# An antibody Fv against a Cytophagales lipocalin-like protein

The starting design was an antibody Fv set against strands and loops of a lipocalin-like domain-containing protein from Cytophagales. All structures and binding effects here were computed, not measured.

Target: MKTFSFFRASLLVMIAAATLTACKQNGDPQPESSDLAARVVGQYTYASLTTGGKTYPADETSLKGGVTVTRQSETSVTMQFNIRSTATNQAFLDGSATGITLSEAGNGEVDFVHEGETVAKGGKNKLVINGVDDNDEEFTITLKK

Starting design: VH: QVQLQESGAEVMKPGASVKISCKATGYSLKKSEMEWVKQRPGHGLEWIGEINLKKGLIYYNEKFKGKATFTADTSSNTAYMQLSSLTSEDSAVYYCARLGGKNFYWGQGTTLTVSS VL: DIELTQSPATLSVTPGDSVSLSCRASQSVSNNLHWYQQKSHESPRLLIKYANTLESGIPSRFSGSGSGTDFTLSINSVETEDFGMYFCQQTNVVPLTFGGGTKLEIK

Here is the predicted structure of the unmutated complex.
């Protein structure tokens, strides 16, 4: 019996090496660090996928689930992914990401940075994540709180 | 050269089901997607939906949920669309297609006639 | 769903005339708008992809313009083989949608 095969898309998320370059503060009365994590922590629900030049709103796809952003410091977070296809009952994006630092992007938005690269953007109850699937095709997931 | 070859014309009774096939050559179905399109005589074109084997996703246009079911057999590089509970409104030409991306492809069309 | 409204519904012309066909989208589709010709008993034939890119093998008398919501297909000096139906299609967001068509017919 031959069956239909689905590919599971995988976000290749680097587990950060344990080394961090510590941020050092001057001894002066300091620029206060902004609590960027407070702007972005929470539970986000899958809202749309863009891939292959087409946008698939969430109520028009088989994908369900979301992303949880958890505080590690004022400028760092972890992300837990749990997005599944109801058509195949398999994970589309599942796992966790560490080593994510936050950077001010303006307009209330925050860049999620991993190893010098912006991998997501959050703010205004929205999270936009860029990824590459197993076939090296780029995709973008938009989520909402 | 890419070719989408559909199964032959069908004549069916109301209430039956039919399965239309679309064999791709020159193009790997498991690394891509397949669209299905309906065209009634004297009417425009309606996109039924898409099976995306590369992403493991299936999308049905709301108008066709419960009517159409997409499957594929990657070993034969063939996509299928089943239409259930046929009525005269299902009489149309059905195309498989690849729409968007760099290259667009169309099958030759499958004529379905549903008559009592 | 994005509605594509084509006008005119029918365009009667003499070979040699130049014509323009309109397609309007109910919301922006960026440049993800494509034009097809369809003759009786044939599959749609892609003419223009992504608003203004001429498909390989299509005569240069066909051209496309526009972006966002307003798009135009132009045929410079219509030939007898050009009569038939013309459709626009958007691939910006699912469900993919087609215009209702413009029939180009001989006067």
């Amino acid at each position: 019996m031959k069956t239909f095969s689905f590919f599971r898309a995988s976000l290749l998320v680097m587990i950060a090496a344990a080394t961090l370059t510590a941020c050092k503060q001057n001894g002066d009365p300091q620029p206060e660090s902004s609590d960027l994590a407070a702007r972005v922590v929470g539970q986000y629900t899958y809202a749309s996928l863009t891939t292959g030049g087409k946008t698939y709103p969430a109520d028009e796809t088989s994908l369900k689930g979301g992303v949880t952003v958890t505080r590690q410091s004022e400028t760092s977070v972890t992300m837990q992914f749990n997005i599944r296809s109801t058509a195949t009952n398999q994970a589309f994006l599942d796992g966790s990401a560490t080593g994510i630092t936050l950077s001010e992007a303006g307009n209330g938005e925050v860049d999620f940075v991993h190893e010098g690269e912006t991998v997501a953007k959050g703010g205004k109850n929205k999270l936009v994540i860029n990824g590459v699937d197993d076939n090296d095709e780029e995709f973008t997931i938009t989520l909402k709180k | 050269q890419v070719q989408l070859q559909e199964s032959g014309a069908e004549v069916m009774k109301p209430g039956a089901s039919v399965k239309i096939s679309c064999k791709a050559t020159g193009y790997s179905l498991k690394k891509s997607e397949m669209e299905w399109v309906k065209q009634r005589p004297g009417h425009g074109l309606e996109w039924i939906g898409e099976i995306n084997l590369k992403k493991g996703l299936i999308y049905y246009n709301e108008k066709f949920k419960g009517k159409a079911t997409f499957t594929a057999d990657t070993s034969s590089n063939t996509a299928y669309m089943q239409l259930s509970s046929l009525t005269s409104e299902d009489s149309a030409v059905y195309y498989c297609a690849r729409l968007g991306g760099k290259n667009f492809y169309w099958g030759q069309g499958t004529t379905l006639t549903v008559s009592s | 769903d994005i509605e594509l409204t084509q006008s005119p519904a029918t365009l009667s012309v003499t070979p040699g005339d130049s014509v323009s066909l309109s397609c309007r989208a109910s919301q922006s589709v960026s440049n993800n708008l494509h034009w097809y010709q369809q003759k009786s008993h044939e599959s749609p034939r892609l003419l223009i992809k992504y608003a203004n890119t001429l498909e390989s093998g299509i005569p240069s008398r066909f051209s496309g313009s526009g972006s966002g919501t307003d798009f135009t297909l132009s045929i410079n000096s219509v030939e007898t083989e050009d009569f038939g139906m013309y459709f626009c299609q958007q691939t910006n967001v699912v469900p993919l949608t087609f215009g209702g068509g413009t029939k180009l017919e001989i006067k």

Numbering is sequential along each chain. Heavy-chain Glu33, Glu35 and Glu50 formed salt bridges with target Lys54, while CDR-H2 lysines paired with target Asp133 and Glu137. Light-chain CDR-L3 hydrogen-bonded to the backbone of target Thr55. Each design was compared with its parent, the best so far.

## Heavy-chain p.Ile51His, light-chain p.Asn92Ser and p.Val94Ala

With heavy-chain p.Ile51His and light-chain p.Asn92Ser and p.Val94Ala, the modelled interface was essentially unchanged, and the parent stayed. Heavy-chain position 51 had no steady contact either way. Both CDR-L3 positions kept their backbone bonds to target Thr55, which need no particular side chain.

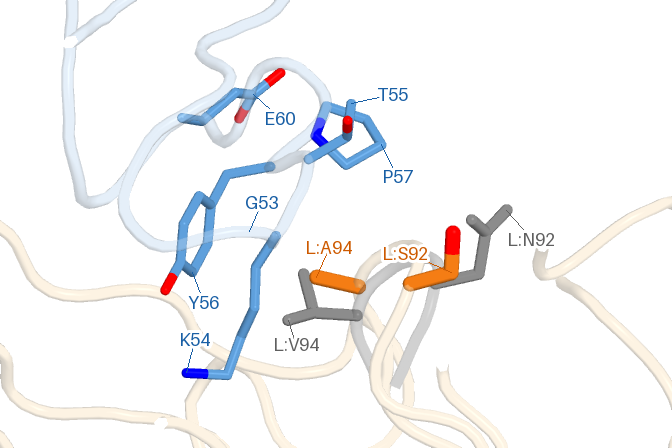
Light-chain p.Val94Ala and p.Asn92Ser near target Thr55 and Tyr56, with old side chains gray, new ones orange and target residues blue. In every panel, a dashed line is a polar contact in that particular model; some don't hold up in repeat predictions, and the text doesn't count them.

## Heavy-chain p.Gly101Leu

The CDR-H3 mutation p.Gly101Leu gave a better predicted binder, which became the parent. Glycine had only grazed target Gly52, whereas leucine packed against it. The added nonpolar contact probably outweighed the loss of heavy-chain Glu33's salt bridge to target Lys54.

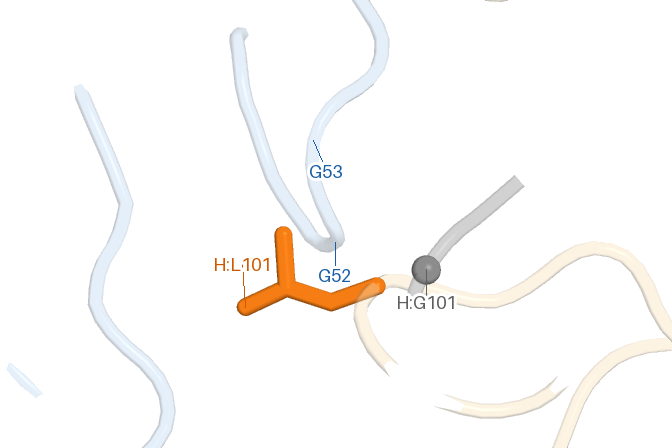
Heavy-chain p.Gly101Leu beside target Gly52 and Gly53.

## Heavy-chain p.Ile58Leu, light-chain p.Thr91Pro

The modelled interface deteriorated sharply with heavy-chain p.Ile58Leu and light-chain p.Thr91Pro, and both were dropped. The original residues had only brushed the target, at Ser62 and at Gly53 and Lys54 respectively, yet no reliable pose emerged. Proline may have distorted CDR-L3, though it was not tested alone.

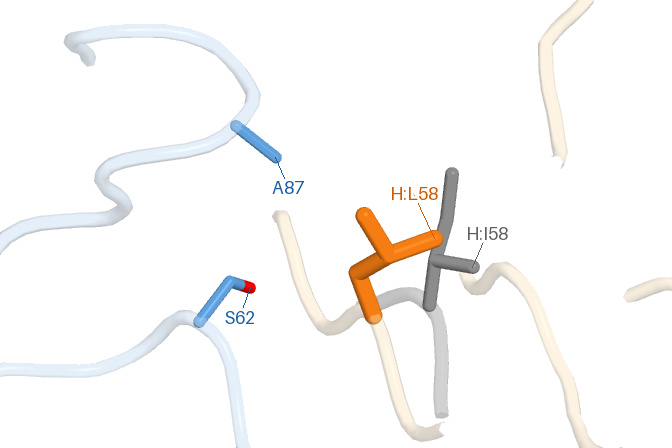
Heavy-chain p.Ile58Leu near target Ser62 and Ala87.

## Heavy-chain p.Gly56Gln

In CDR-H2, p.Gly56Gln made a poorer predicted binder and was discarded. Glutamine kept glycine's backbone bond to target Ser85 and added hydrogen bonds to target Thr88 and Gln90, so the contacts did not explain the decline.

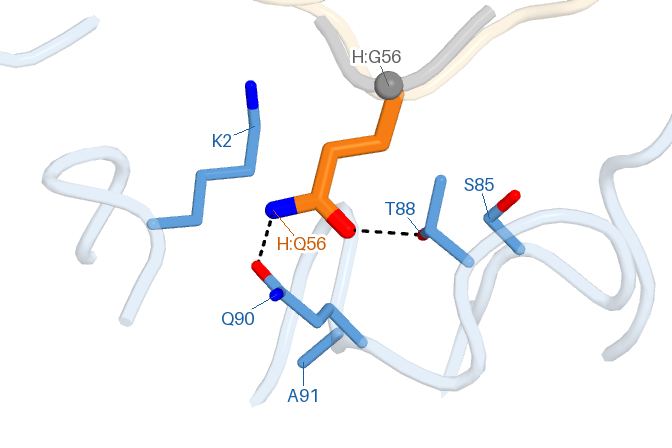
Heavy-chain p.Gly56Gln near target Ser85, Thr88 and Gln90.

## Heavy-chain p.Lys54His, p.Gly56Tyr and p.Ile58Thr

Together, CDR-H2 p.Lys54His, p.Gly56Tyr and p.Ile58Thr improved the modelled interface and were carried forward. Histidine replaced a salt bridge to target Asp133 with hydrogen bonds to it and Asp134. Tyrosine packed against target Gln90 and Ala91, its backbone bond moving from target Ser85 to Ser62. Threonine also bonded to Ser62 through the backbone. The loop probably sat more snugly, but no single mutation could be credited.

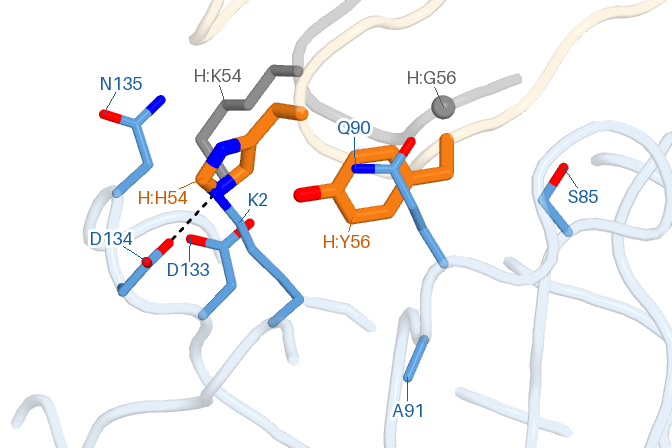
Heavy-chain p.Gly56Tyr and p.Lys54His with target Gln90, Ala91, Asp133 and Asp134.

## Heavy-chain p.Leu99Tyr

With p.Leu99Tyr in CDR-H3, the modelled interface deteriorated, so leucine stayed. The backbone bond to target Lys54 survived and the larger ring gained no contact, leaving the cause unclear.

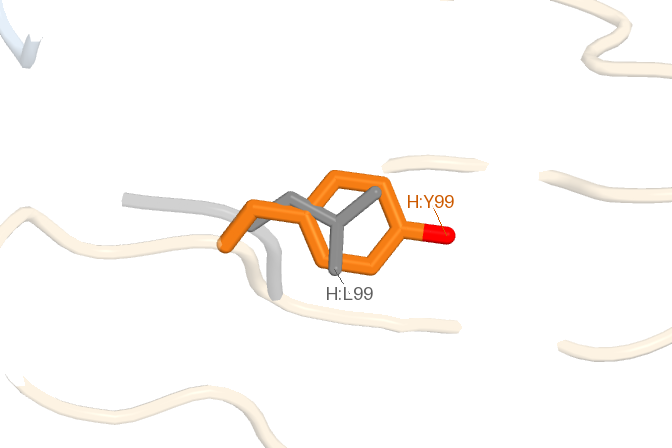
Heavy-chain p.Leu99Tyr, with no target residue close enough to draw.

## Heavy-chain p.Lys31Arg and p.Tyr56Ala, light-chain p.Thr91Asp

Heavy-chain p.Lys31Arg and p.Tyr56Ala with light-chain p.Thr91Asp produced a much poorer predicted binder, which was set aside. It could not be placed confidently. In the parent, heavy-chain Lys31 had contacted target Asn135. Alanine removed the ring lying on target Gln90 and Ala91, and aspartate put a charge at the interface margin; any of the three could have contributed.

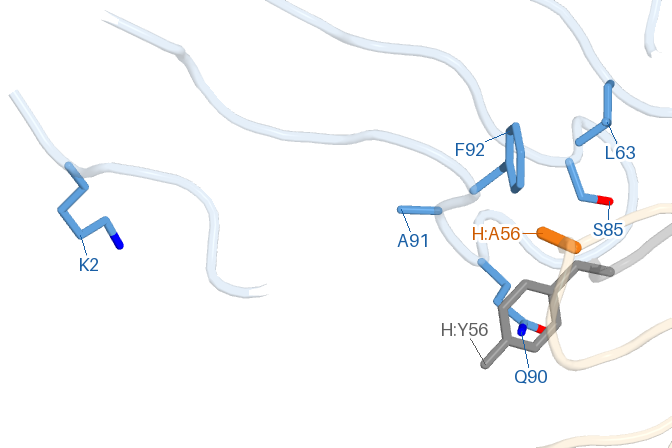
Heavy-chain p.Tyr56Ala near target Gln90 and Ala91.

## Heavy-chain p.Lys30Glu and p.Glu50Ser

The design carrying heavy-chain p.Lys30Glu and p.Glu50Ser was a better predicted binder and became the parent. Position 30 in CDR-H1 had no steady contact before or after. Serine kept the hydrogen bond to target Tyr56 but gave up the salt bridge to target Lys54, which heavy-chain Glu33 regained. Two carboxylates may have suited that lysine better than a crowd of three, although neither mutation was isolated.

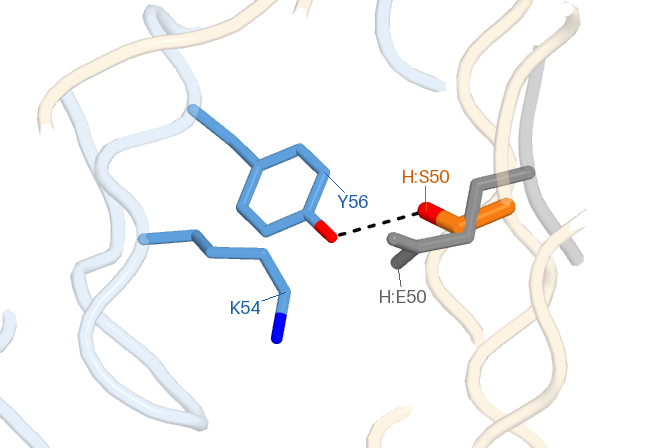
Heavy-chain p.Glu50Ser with target Lys54 and Tyr56.

## Heavy-chain p.Glu33Leu and p.Tyr56Glu, light-chain p.Asn92Thr

Combining heavy-chain p.Glu33Leu and p.Tyr56Glu with light-chain p.Asn92Thr made the modelled interface deteriorate severely, and the parent stood. No dependable pose was found. Leucine could not form a salt bridge with target Lys54, and glutamate lacked the ring that had packed against target Lys2, Gln90 and Ala91. The light-chain position, bonded through its backbone, seemed a less likely cause.

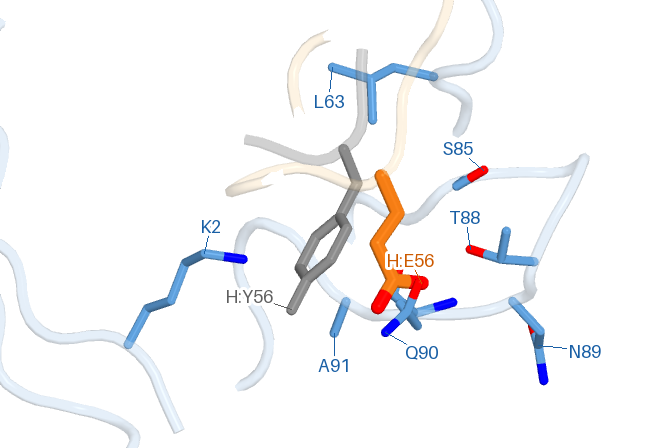
Heavy-chain p.Tyr56Glu, laid onto the parent's pose, near target Lys2, Gln90 and Ala91.

## Heavy-chain p.Glu35Leu, p.Arg98Met and p.Leu99Pro

A far poorer predicted binder came from heavy-chain p.Glu35Leu, p.Arg98Met and p.Leu99Pro, and none was kept. The Fv sat differently, with all three positions out of steady contact. Glu35's salt bridge and Leu99's backbone bond to target Lys54 were gone, as was Arg98's salt bridge to target Glu137. These polar links had probably anchored the pose.

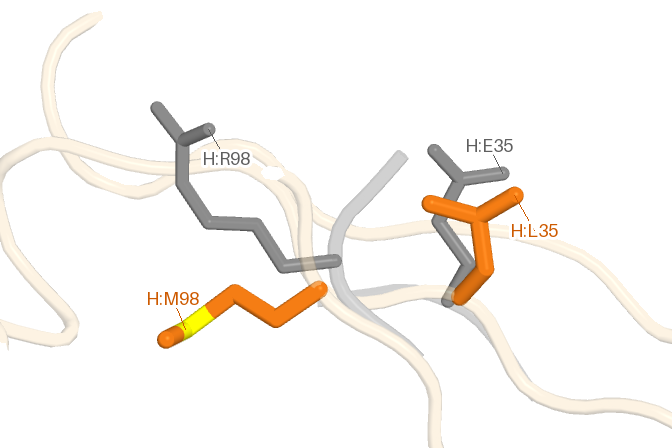
Heavy-chain p.Glu35Leu and p.Arg98Met, with the parent laid onto the new pose and no target residue close enough to draw.

## Heavy-chain p.Lys31Leu, p.Glu33Tyr and p.Glu35Trp

The modelled interface deteriorated greatly under CDR-H1 p.Lys31Leu, p.Glu33Tyr and p.Glu35Trp, which were rejected. The pose became uncertain. Lys31 had touched target Asp134 and Asn135, and both glutamates had paired with target Lys54. Bulky, neutral rings probably left that charge poorly compensated.

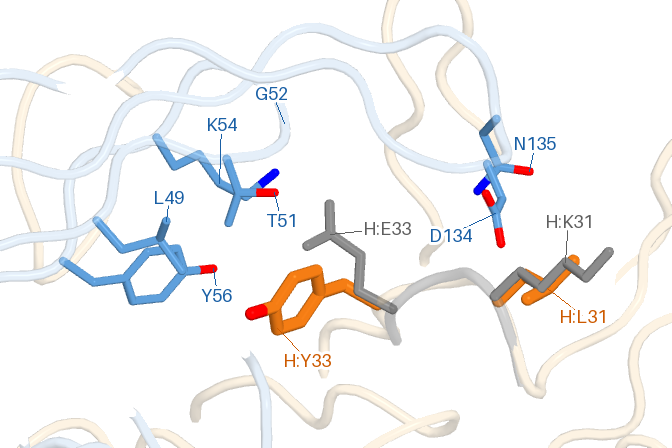
Heavy-chain p.Glu33Tyr and p.Lys31Leu, laid onto the parent's pose, near target Lys54, Asp134 and Asn135.

## Heavy-chain p.Thr58Val and p.Tyr59Leu

CDR-H2 p.Thr58Val and p.Tyr59Leu yielded a much poorer predicted binder and went no further. No convincing placement emerged. Threonine had bonded to target Ser62, and tyrosine had packed against target Tyr56 and Glu60. Losing a hydroxyl and an aromatic ring together may have unseated the loop.

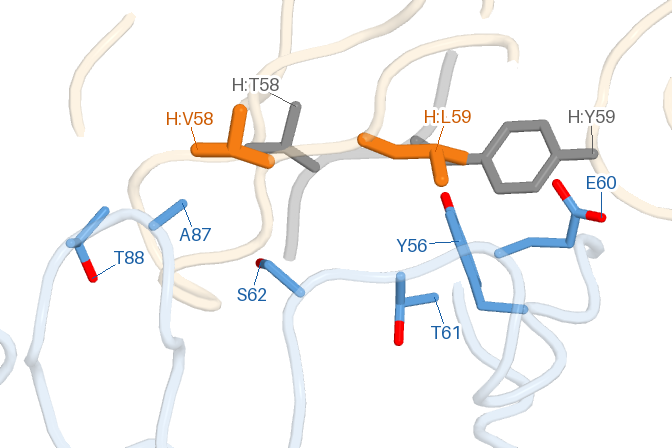
Heavy-chain p.Tyr59Leu and p.Thr58Val near target Tyr56, Glu60 and Ser62.

## Heavy-chain p.Ser50Phe and p.Arg98Asn, light-chain p.Asn32Asp

Heavy-chain p.Ser50Phe and p.Arg98Asn plus light-chain p.Asn32Asp gave a poorer predicted binder, so the parent remained. The pose shifted, and none of the three made steady contact. Serine's bond to target Tyr56, arginine's salt bridge to target Glu137 and asparagine's slight touch on target Gly53 disappeared. Phenylalanine may have been too large for the serine's place.

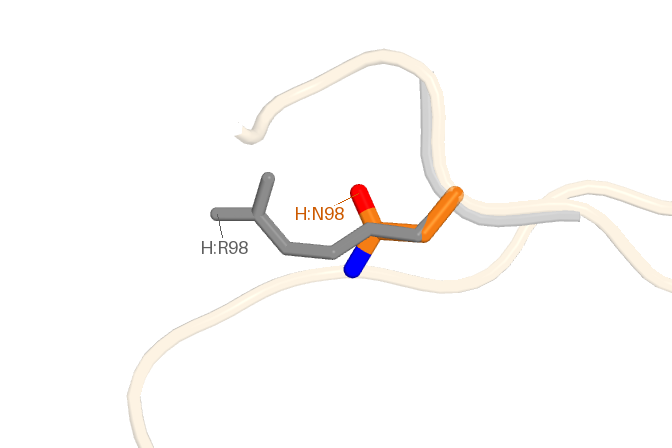
Heavy-chain p.Arg98Asn, with the parent laid onto the new pose and no target residue close enough to draw.

## Heavy-chain p.Lys31Tyr and p.Leu57Trp

With heavy-chain p.Lys31Tyr and p.Leu57Trp, the modelled interface deteriorated steeply, and neither was retained. No trustworthy pose resulted. Leucine had nestled among target Leu49, Tyr56, Thr61 and Leu63, where tryptophan was plausibly too bulky, but replacing lysine beside target Asp134 could also have mattered.

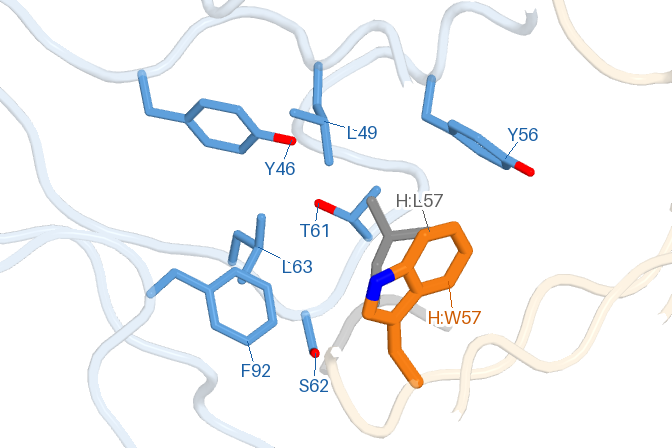
Heavy-chain p.Leu57Trp among target Leu49, Tyr56, Thr61 and Leu63.

## The final design

The best design carried heavy-chain p.Lys30Glu, p.Glu50Ser, p.Lys54His, p.Gly56Tyr, p.Ile58Thr and p.Gly101Leu. It was a far better predicted binder than the start, with a moderately confident interface.

Final design: VH: QVQLQESGAEVMKPGASVKISCKATGYSLEKSEMEWVKQRPGHGLEWIGSINLHKYLTYYNEKFKGKATFTADTSSNTAYMQLSSLTSEDSAVYYCARLGLKNFYWGQGTTLTVSS VL: DIELTQSPATLSVTPGDSVSLSCRASQSVSNNLHWYQQKSHESPRLLIKYANTLESGIPSRFSGSGSGTDFTLSINSVETEDFGMYFCQQTNVVPLTFGGGTKLEIK

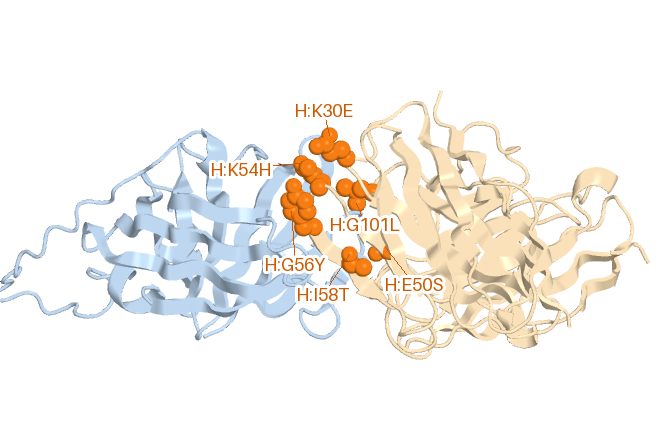
The final complex, target pale blue and binder pale orange, with side chains that differ from the start as orange spheres.

## What this target wants

The predictions favored acidic heavy-chain residues at 33 and 35 around target Lys54, with a small polar neighbor at 50. Heavy-chain Lys55 and Arg98 supplied positive partners for target Asp133 and Glu137. The favored CDR-H2 had a hydrogen-bonding histidine at 54, aromatic rings at 56 and 59, a medium-sized hydrophobe at 57 and threonine at 58. Light-chain positions 92 and 94 held target Thr55 by the backbone and tolerated smaller side chains.

Single mutations supported leucine at heavy-chain 101 and argued against glutamine at 56 and tyrosine at 99. Less certainly, because the mutations came in groups, the predictions disfavored removing the charges at heavy-chain 33, 35 or 98, putting large rings at 50 or 57, and placing proline or aspartate at light-chain 91.